Scientist: The target is the UPF0102 protein COU10_02535 from Candidatus Harrisonbacteria: MGKKETGNLGEMATSLYLKDLGWRILGANVRVPGGEIDIIAREAKTGVLVFVEVKTKSGDSRPGFKPEDLYRWKKVKTTRRSCQWYAGKFPKLLFRLGWRIDLVTVQVHQSPLTDYKKDCTISHYKNAV

The starting nanobody, numbered sequentially along its chain, is: QVQLVETGGGLVQPGGSLKLSCAASGSISRMSLLGWYRQAPGKQRELVATMFSDGFTYSEDSVKGRFTISRDNAKNTVYLQMNSLKPEDTAVYYCNAQDWWRGFYEYWGQGTQVTVSS

This is the structural model for those sequences.
Amino acid sequence: MGKKETGNLGEMATSLYLKDLGWRILGANVRVPGGEIDIIAREAKTGVLVFVEVKTKSGDSRPGFKPEDLYRWKKVKTTRRSCQWYAGKFPKLLFRLGWRIDLVTVQVHQSPLTDYKKDCTISHYKNAV
Amino acid sequence: QVQLVETGGGLVQPGGSLKLSCAASGSISRMSLLGWYRQAPGKQRELVATMFSDGFTYSEDSVKGRFTISRDNAKNTVYLQMNSLKPEDTAVYYCNAQDWWRGFYEYWGQGTQVTVSS
């Protein structure tokens, strides 16, 4: 399974996971100067605008995701820059609404996805960026 | 590609009302953000009100309680109901739409003049 197909499965699984939480997906694969925002969603109950970074691996490798995979400084800065550029288009709106960056990791064990809860291991790290 | 055309502007006395319409050449139902901006002479364009695709709306403090954004997906039209108009609301009003799916796409109308004077 190629990297593009793996990434697509991870984003699909994340979208399903967020919808199951009651979140509203407002956009995906948003191209901005300097990068891409994987998912933009509104968190259920709080109404906060959440930019979601998705990291995906496929297969049964152990361990799945290591701590250093989550906090690589260069990737964190690039993700933050893209989200800040986007947030800068709506400074008063986003100040009032609130916004944050979450990380979701997806390890895909089976494809095609028939049930993401069984086919994937998902971890959700709020405000991790 | 989506074209936006604003209508409904004009001259109105203070305290009056106007309803602006923004007709879109394509579907607005999946637009991530719909909005109205205004630009008074010699000033920068400023956000007036927005609506997210999930129905959440936001209005700037200067118009909160007086202006209401709404939409009709069947007619592909966005509205701005403006009540209790004041001379400081005088501006060209612009419709804006944003699509956040597989890219970032932004569309602007050409604007409609609103003049509030006694």
């Amino acid at each position: 399974m190629g990297k593009k197909e793996t990434g697509n499965l991870g984003e699909m699984a994340t979208s399903l996971y967020l919808k199951d939480l009651g979140w509203r997906i407002l956009g995906a694969n948003v191209r901005v100067p300097g990068g891409e925002i994987d998912i933009i969603a509104r968190e259920a109950k709080t109404g906060v605008l959440v930019f979601v970074e998705v990291k995906t691996k496929s297969g049964d490798s152990r361990p799945g995701f290591k701590p250093e995979d989550l906090y690589r400084w260069k990737k964190v800065k690039t993700t933050r820059r893209s989200c800040q550029w986007y947030a800068g288009k709506f400074p008063k709106l986003l100040f009032r609404l609130g916004w944050r960056i979450d990380l979701v990791t997806v390890q895909v064990h089976q494809s095609p996805l028939t049930d993401y809860k069984k086919d994937c291991t998902i971890s959700h790290y709020k405000n991790a960026v | 590609q989506v074209q936006l055309v604003e209508t409904g502007g004009g001259l109105v006395q203070p305290g009056g009302s106007l309803k602006l319409s923004c007709a879109a050449s394509g579907s607005i139902s999946r637009m991530s953000l719909l909005g109205w901006y205004r630009q008074a002479p010699g000033k920068q364009r400023e956000l007036v009100a927005t609506m997210f695709s999930d129905g959440f709306t936001y209005s700037e403090d200067s118009v909160k309680g007086r202006f209401t954004i709404s939409r009709d997906n069947a007619k592909n039209t966005v509205y701005l109901q403006m009540n209790s108009l004041k001379p400081e609301d005088t501006a060209v009003y612009y419709c804006n739409a944003q699509d956040w799916w597989r890219g970032f796409y932004e569309y602007w109308g050409q604007g409609t003049q609103v003049t509030v004077s006694s």

All structures and binding outcomes here are computed, and none has been tested by experiment.

For the mutant with T50S, F56L and E106L, which way does binding move?

Colleague: Predicted binding deteriorates sharply. In the starting binder, Thr50 grazes target Leu93, Phe56 rests against target Arg42 and Leu97, and Glu106 forms a salt bridge with target Lys89. Losing both a ring and a charge could explain the drop, but the mutant has no reliable pose to inspect. The starting design remains the parent.

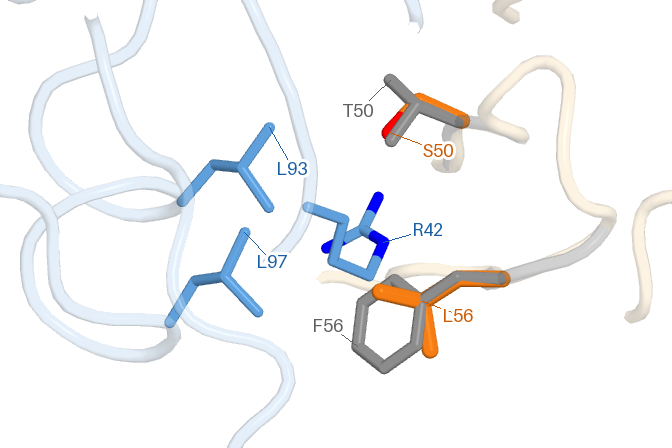
F56L and T50S overlaid on the parent's pose near target Arg42, Leu93 and Leu97, with old side chains gray, new ones orange and target residues blue. Throughout, dashed lines are the polar contacts of just the one model drawn; the discussion ignores those that don't recur across predictions.

Scientist: Does L33M undermine what the parent already does well?

Colleague: No, it is predicted to build on it, and this mutant becomes the parent. Leucine and the more flexible methionine both lie against target Phe90 from this CDR1 position, while binder Trp100 loses its hydrogen bond to target Tyr86. The contacts don't explain the gain.

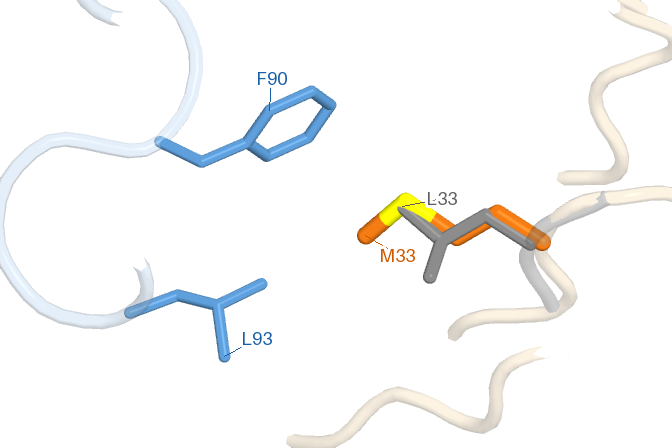
L33M beside target Phe90 and Leu93.

Scientist: What is your verdict on M33H with D54L: a help, a hindrance or neither?

Colleague: A major hindrance in the prediction, with no dependable pose. Histidine puts a more polar group where binder Met33 meets target Phe90. In CDR2, Asp54 touches target Arg24 and Leu26 and pairs with the charge of target Arg42, a salt bridge leucine cannot make. Either edit could be responsible.

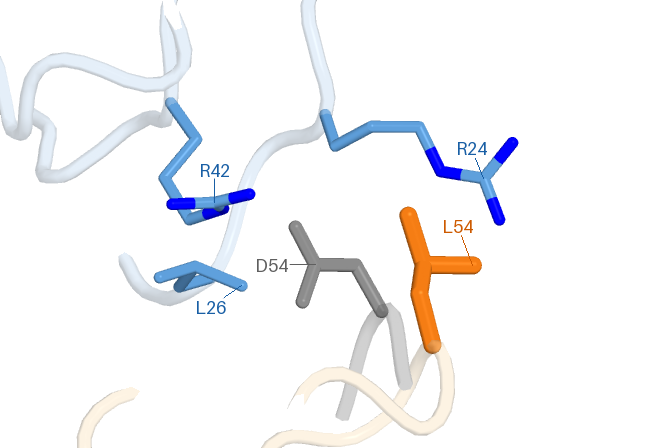
D54L overlaid on the parent's pose near target Arg24, Leu26 and Arg42.

Scientist: Describe the change in predicted affinity from M33Y with Y58V.

Colleague: Predicted affinity falls. Binder Tyr33 still meets target Phe90. In CDR2, Tyr58 spans target Leu93 and Arg96, whereas the shorter valine keeps only Leu93. Binder Phe52 also loses its packing against target Arg42, Leu93 and Leu97, although binder Glu106 gains a salt bridge to target Lys89. Looser CDR2 packing is a plausible cause, but it can't be assigned to one edit.

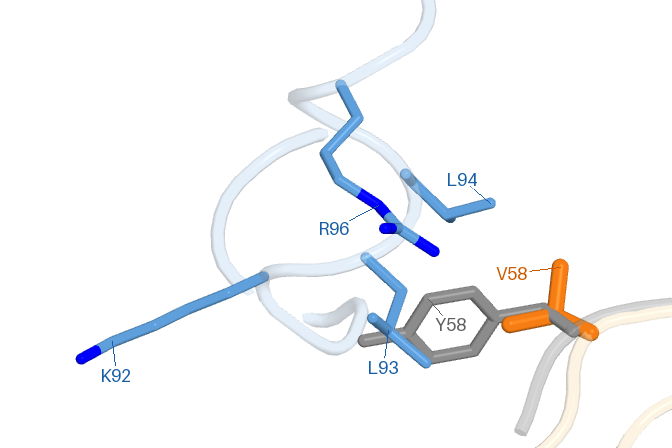
Y58V beside target Lys92, Leu93, Leu94 and Arg96.

Scientist: Do S53P and D54L make this a weaker binder?

Colleague: Yes, a much weaker one is predicted, and its placement is uncertain. Binder Ser53 only brushes target Leu26, but proline could constrain the CDR2 backbone. D54L again removes the charge that pairs with target Arg42. Both mutants carrying it fare badly, which suggests the aspartate matters without isolating its role.

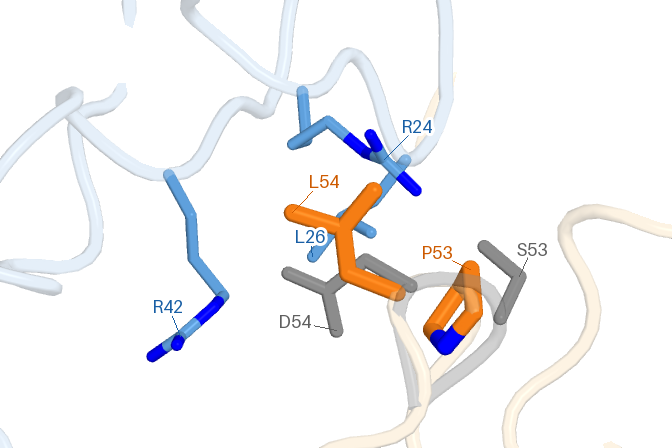
D54L and S53P overlaid on the parent's pose near target Arg24, Leu26 and Arg42.

Scientist: In which direction, if any, does R102S shift binding?

Colleague: Modeled binding deteriorates. This CDR3 position makes a backbone-to-backbone hydrogen bond with target Ala28, which serine keeps. Elsewhere, binder Phe52 loses contact with target Arg42, while binder Glu60 reaches target Lys92 and binder Glu106 pairs with target Lys89. These mixed changes offer no clear explanation.

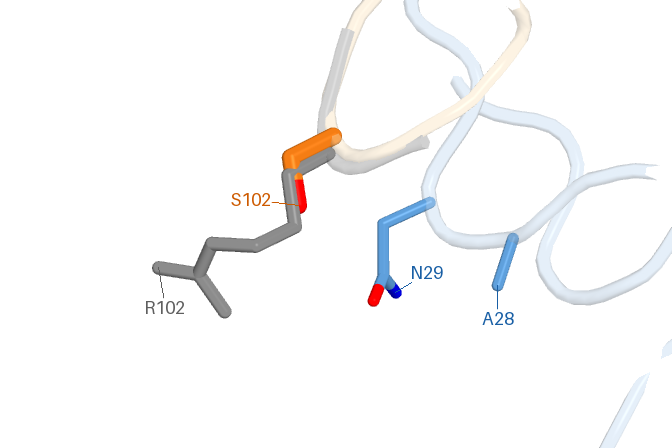
R102S beside target Ala28 and Asn29.

Scientist: Do S32L, F56Y and G103D undermine the parent's strengths?

Colleague: Yes, severely, according to the prediction, and no trustworthy pose emerges. In the parent, Ser32 of CDR1 hydrogen-bonds to the backbone of target Leu26, which a leucine side chain cannot do. F56Y adds a hydroxyl to the ring lying against target Arg42 and Leu97. Binder Gly103 bonds backbone to backbone with target Asn29, where an added side chain might crowd the loop. Any of the three could contribute.

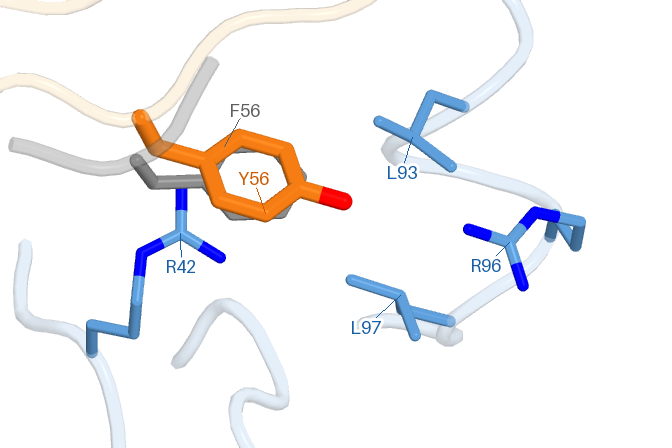
F56Y beside target Arg42, Leu93, Arg96 and Leu97.

Scientist: Are M33L, Y58W and W100L together a help, a hindrance or neither?

Colleague: A help to predicted binding, and all three pass into the new parent. The restored binder Leu33 still touches target Phe90. Binder Trp58 covers target Lys92 and Leu93, where tyrosine covers Leu93 and Arg96. In CDR3, Leu100 gives up tryptophan's contacts with target Leu26 and Ile40, but retains target Val30 and Tyr86 and the backbone bond to target Ala28.

Binder Gln98 also gains a hydrogen bond to target Tyr86, and binder Glu106 a salt bridge to target Lys89. Perhaps the smaller leucine lets CDR3 settle while the broad ring at 58 improves packing, but no edit can be credited alone.

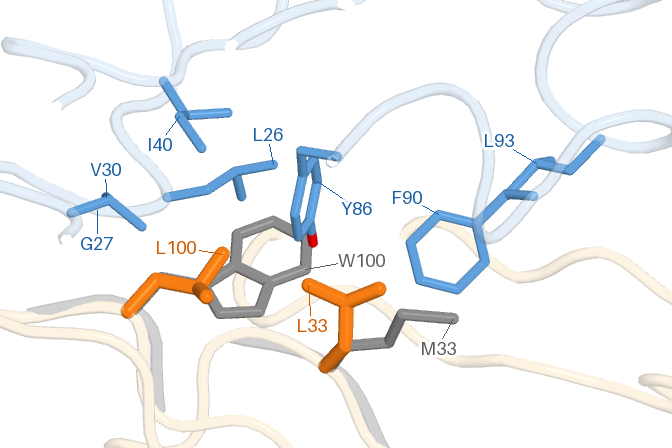
W100L and M33L among target Leu26, Val30, Ile40, Tyr86 and Phe90.

Scientist: What happens to predicted affinity with F52N and W58Y?

Colleague: Predicted affinity falls steeply, leaving no reliable pose. Binder Phe52 nestles among target Leu26, Arg42, Leu93 and Leu97, a largely hydrophobic patch that small, polar asparagine probably fills poorly. W58Y also shrinks the ring against target Lys92 and Leu93, though earlier parents accommodate tyrosine there.

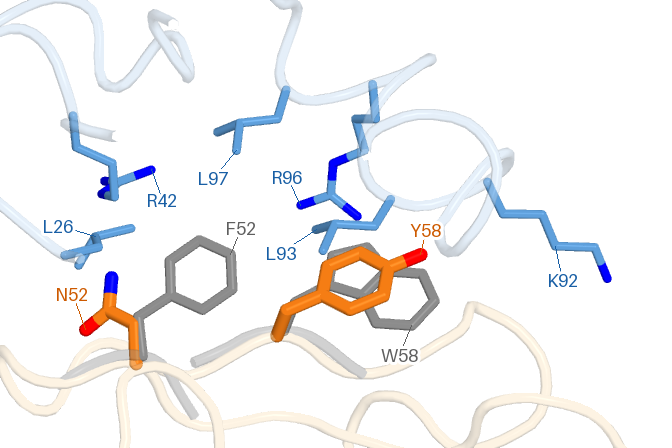
W58Y and F52N overlaid on the parent's pose near target Leu26, Arg42, Lys92, Leu93 and Leu97.

Scientist: On this parent, does R102S make a weaker binder?

Colleague: Yes, it is predicted to be far weaker. This time the backbone bond to target Ala28 disappears, and binder Ser102 has no lasting contact. Binder Trp101 loses a hydrogen bond to the backbone of target Leu26, and binder Phe104 loses contact with target Val30. Since the edit hurts on two parents, arginine may help maintain the shape of CDR3, even though it bonds to the target through its backbone.

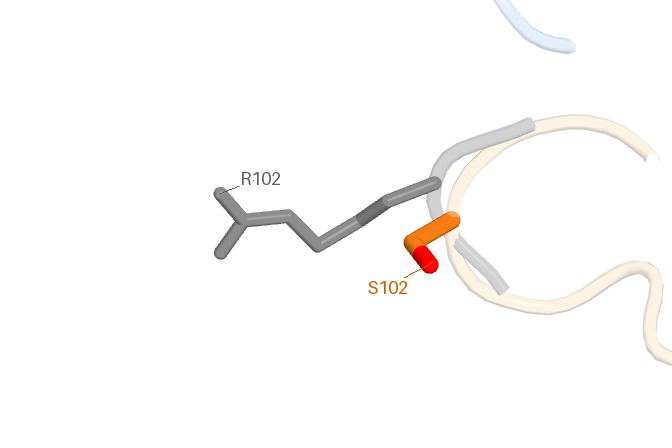
R102S with the parent overlaid on the mutant's pose and no target residue close enough to draw.

Scientist: Which way does binding go for L100F with G103H?

Colleague: Computed binding deteriorates greatly, with no credible placement. In the parent, Leu100 sits against target Val30 and Tyr86, and the backbones of binder Leu100 and Gly103 bond to target Ala28 and Asn29, respectively. Added rings might disturb that close approach. Earlier parents hold a bulky tryptophan at 100, so I suspect the glycine replacement more, though the edits aren't separated.

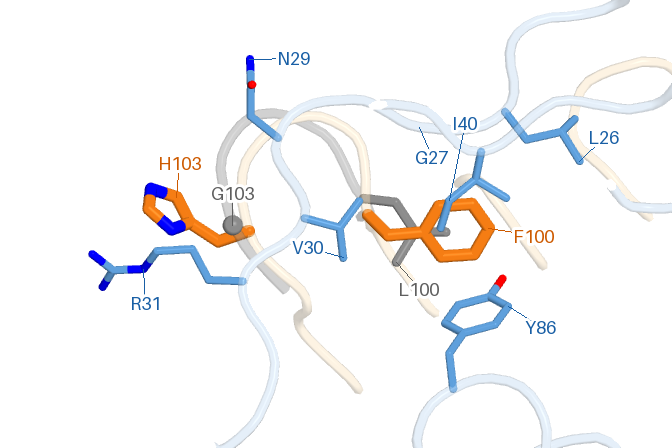
L100F and G103H among target Leu26, Asn29, Val30, Ile40 and Tyr86.

Scientist: Does S32K with F104L undercut the parent?

Colleague: Yes, it is expected to undercut it badly, and the bound arrangement is unresolved. Long, charged lysine replaces the small binder serine that bonds to the backbone of target Leu26. In CDR3, Phe104 lies among target Val30, Trp85, Tyr86 and Lys89, and leucine lacks its flat face for those aromatic neighbors. Either loss could matter.

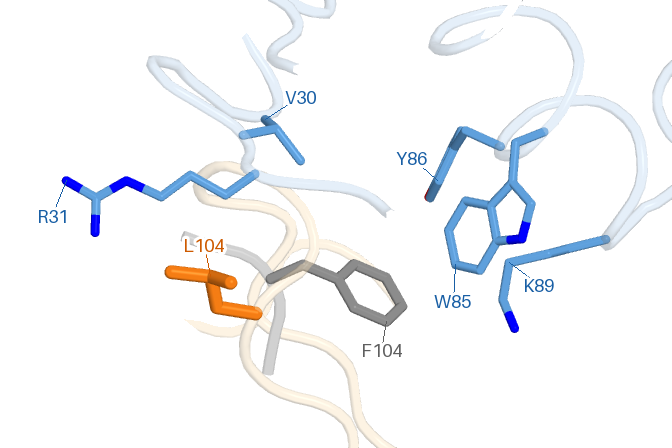
F104L overlaid on the parent's pose near target Val30, Trp85, Tyr86 and Lys89.

Scientist: And your verdict on Q98E with D99S: help, hindrance or neither?

Colleague: A predicted help, making this mutant the parent. In CDR3, Glu98 keeps glutamine's hydrogen bond to target Tyr86 and adds a salt bridge to target Lys89. A side chain of nearly the same shape now complements the lysine's charge, which plausibly explains the gain. Neither aspartate nor serine at binder position 99 touches the target consistently, but that edit could act indirectly.

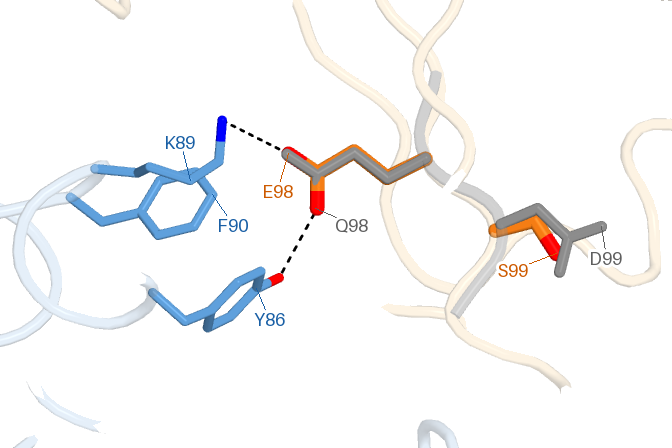
Q98E and D99S near target Tyr86, Lys89 and Phe90.

Scientist: Describe how predicted affinity responds to F52N with F56Q.

Colleague: Predicted affinity drops a long way, and no convincing pose remains. Both binder phenylalanines press against target Arg42 and Leu97, with Phe52 also reaching target Leu26 and Leu93. Replacing both with polar amides probably strips CDR2 of much of its hydrophobic contact surface.

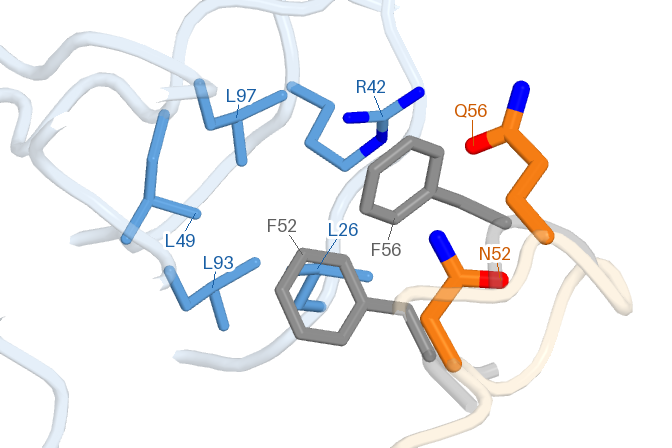
F52N and F56Q overlaid on the parent's pose near target Leu26, Arg42, Leu93 and Leu97.

Scientist: Is the binder weaker with F56W, G103P and F104L?

Colleague: Yes, far weaker in the prediction, and it can't be placed with confidence. F56W enlarges the ring beside target Arg42 and Leu97. G103P stiffens the backbone and removes its amide hydrogen where glycine bonds to target Asn29. F104L takes away the ring against target Trp85, Tyr86 and Lys89. Each is a possible cause.

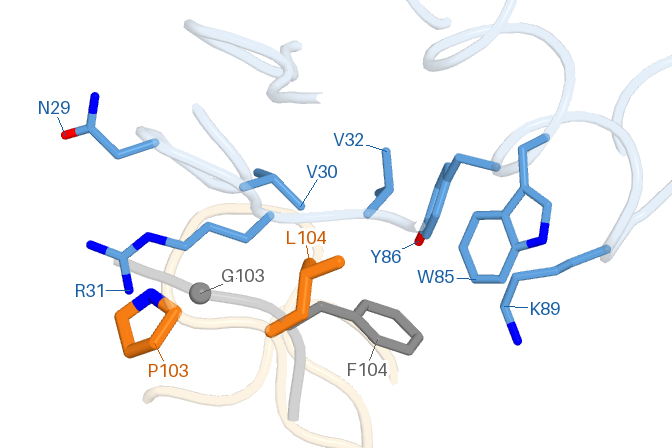
F104L and G103P overlaid on the parent's pose near target Asn29, Val30, Trp85, Tyr86 and Lys89.

Scientist: For S32T, what is the direction of any change?

Colleague: Predicted binding deteriorates, so the parent stays. Threonine keeps serine's hydrogen bond to the backbone of target Leu26 and adds packing against that residue. Binder Asp54 gains packing against target Arg42, but binder Phe52 loses its contacts with target Arg42 and Leu97. The extra methyl group may shift the binder enough to unseat that ring.

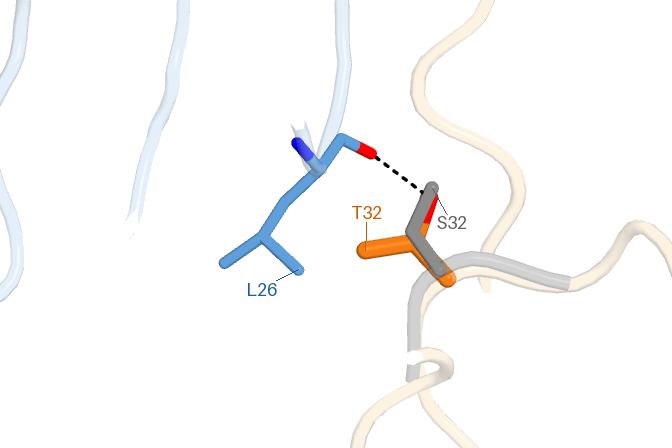
S32T beside target Leu26.

Scientist: Which design comes out best overall?

Colleague: The one carrying Y58W, Q98E, D99S and W100L relative to the start, with position 33 back at leucine. It is predicted to bind far better than the starting nanobody, and its interface is modeled with confidence.

Its sequence is: QVQLVETGGGLVQPGGSLKLSCAASGSISRMSLLGWYRQAPGKQRELVATMFSDGFTWSEDSVKGRFTISRDNAKNTVYLQMNSLKPEDTAVYYCNAESLWRGFYEYWGQGTQVTVSS

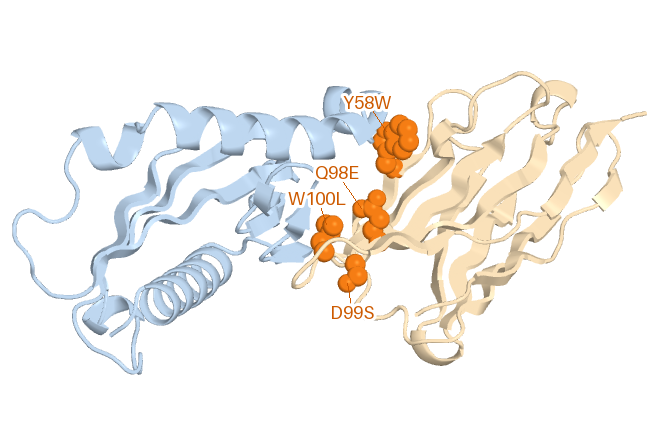
The whole final complex, with the target pale blue, the binder pale orange and the side chains that differ from the start as orange spheres.

Scientist: What does this target want from a binder?

Colleague: The predictions favor an aromatic CDR2, with Phe52, Phe56 and Trp58 covering the patch around target Leu26, Leu93 and Leu97. They also favor acidic partners for the target's positive charges: binder Asp54 for Arg42, and binder Glu98 and Glu106 for Lys89. From the binder's framework, Glu60 and Asp61 pair with target Lys92 and Arg96, respectively, though no edit probes them.

In CDR3, the favored design bonds through the backbone of Leu100, Arg102 and Gly103 to target Ala28 and Asn29. Binder Trp101 lies along the target strand from Ile25 to Ala28, and binder Phe104 meets Trp85 and Tyr86 on a target helix. In CDR1, the predictions favor a small serine at 32 for the target backbone, and leucine or methionine at 33 against target Phe90.

The clearest edits to avoid are R102S and S32T, each of which lowers predicted binding alone. Asparagine at binder position 52, leucine at 54 or 104, and the replacements tried for binder Phe56 and Gly103 also look unfavorable, although that evidence comes only from combined edits.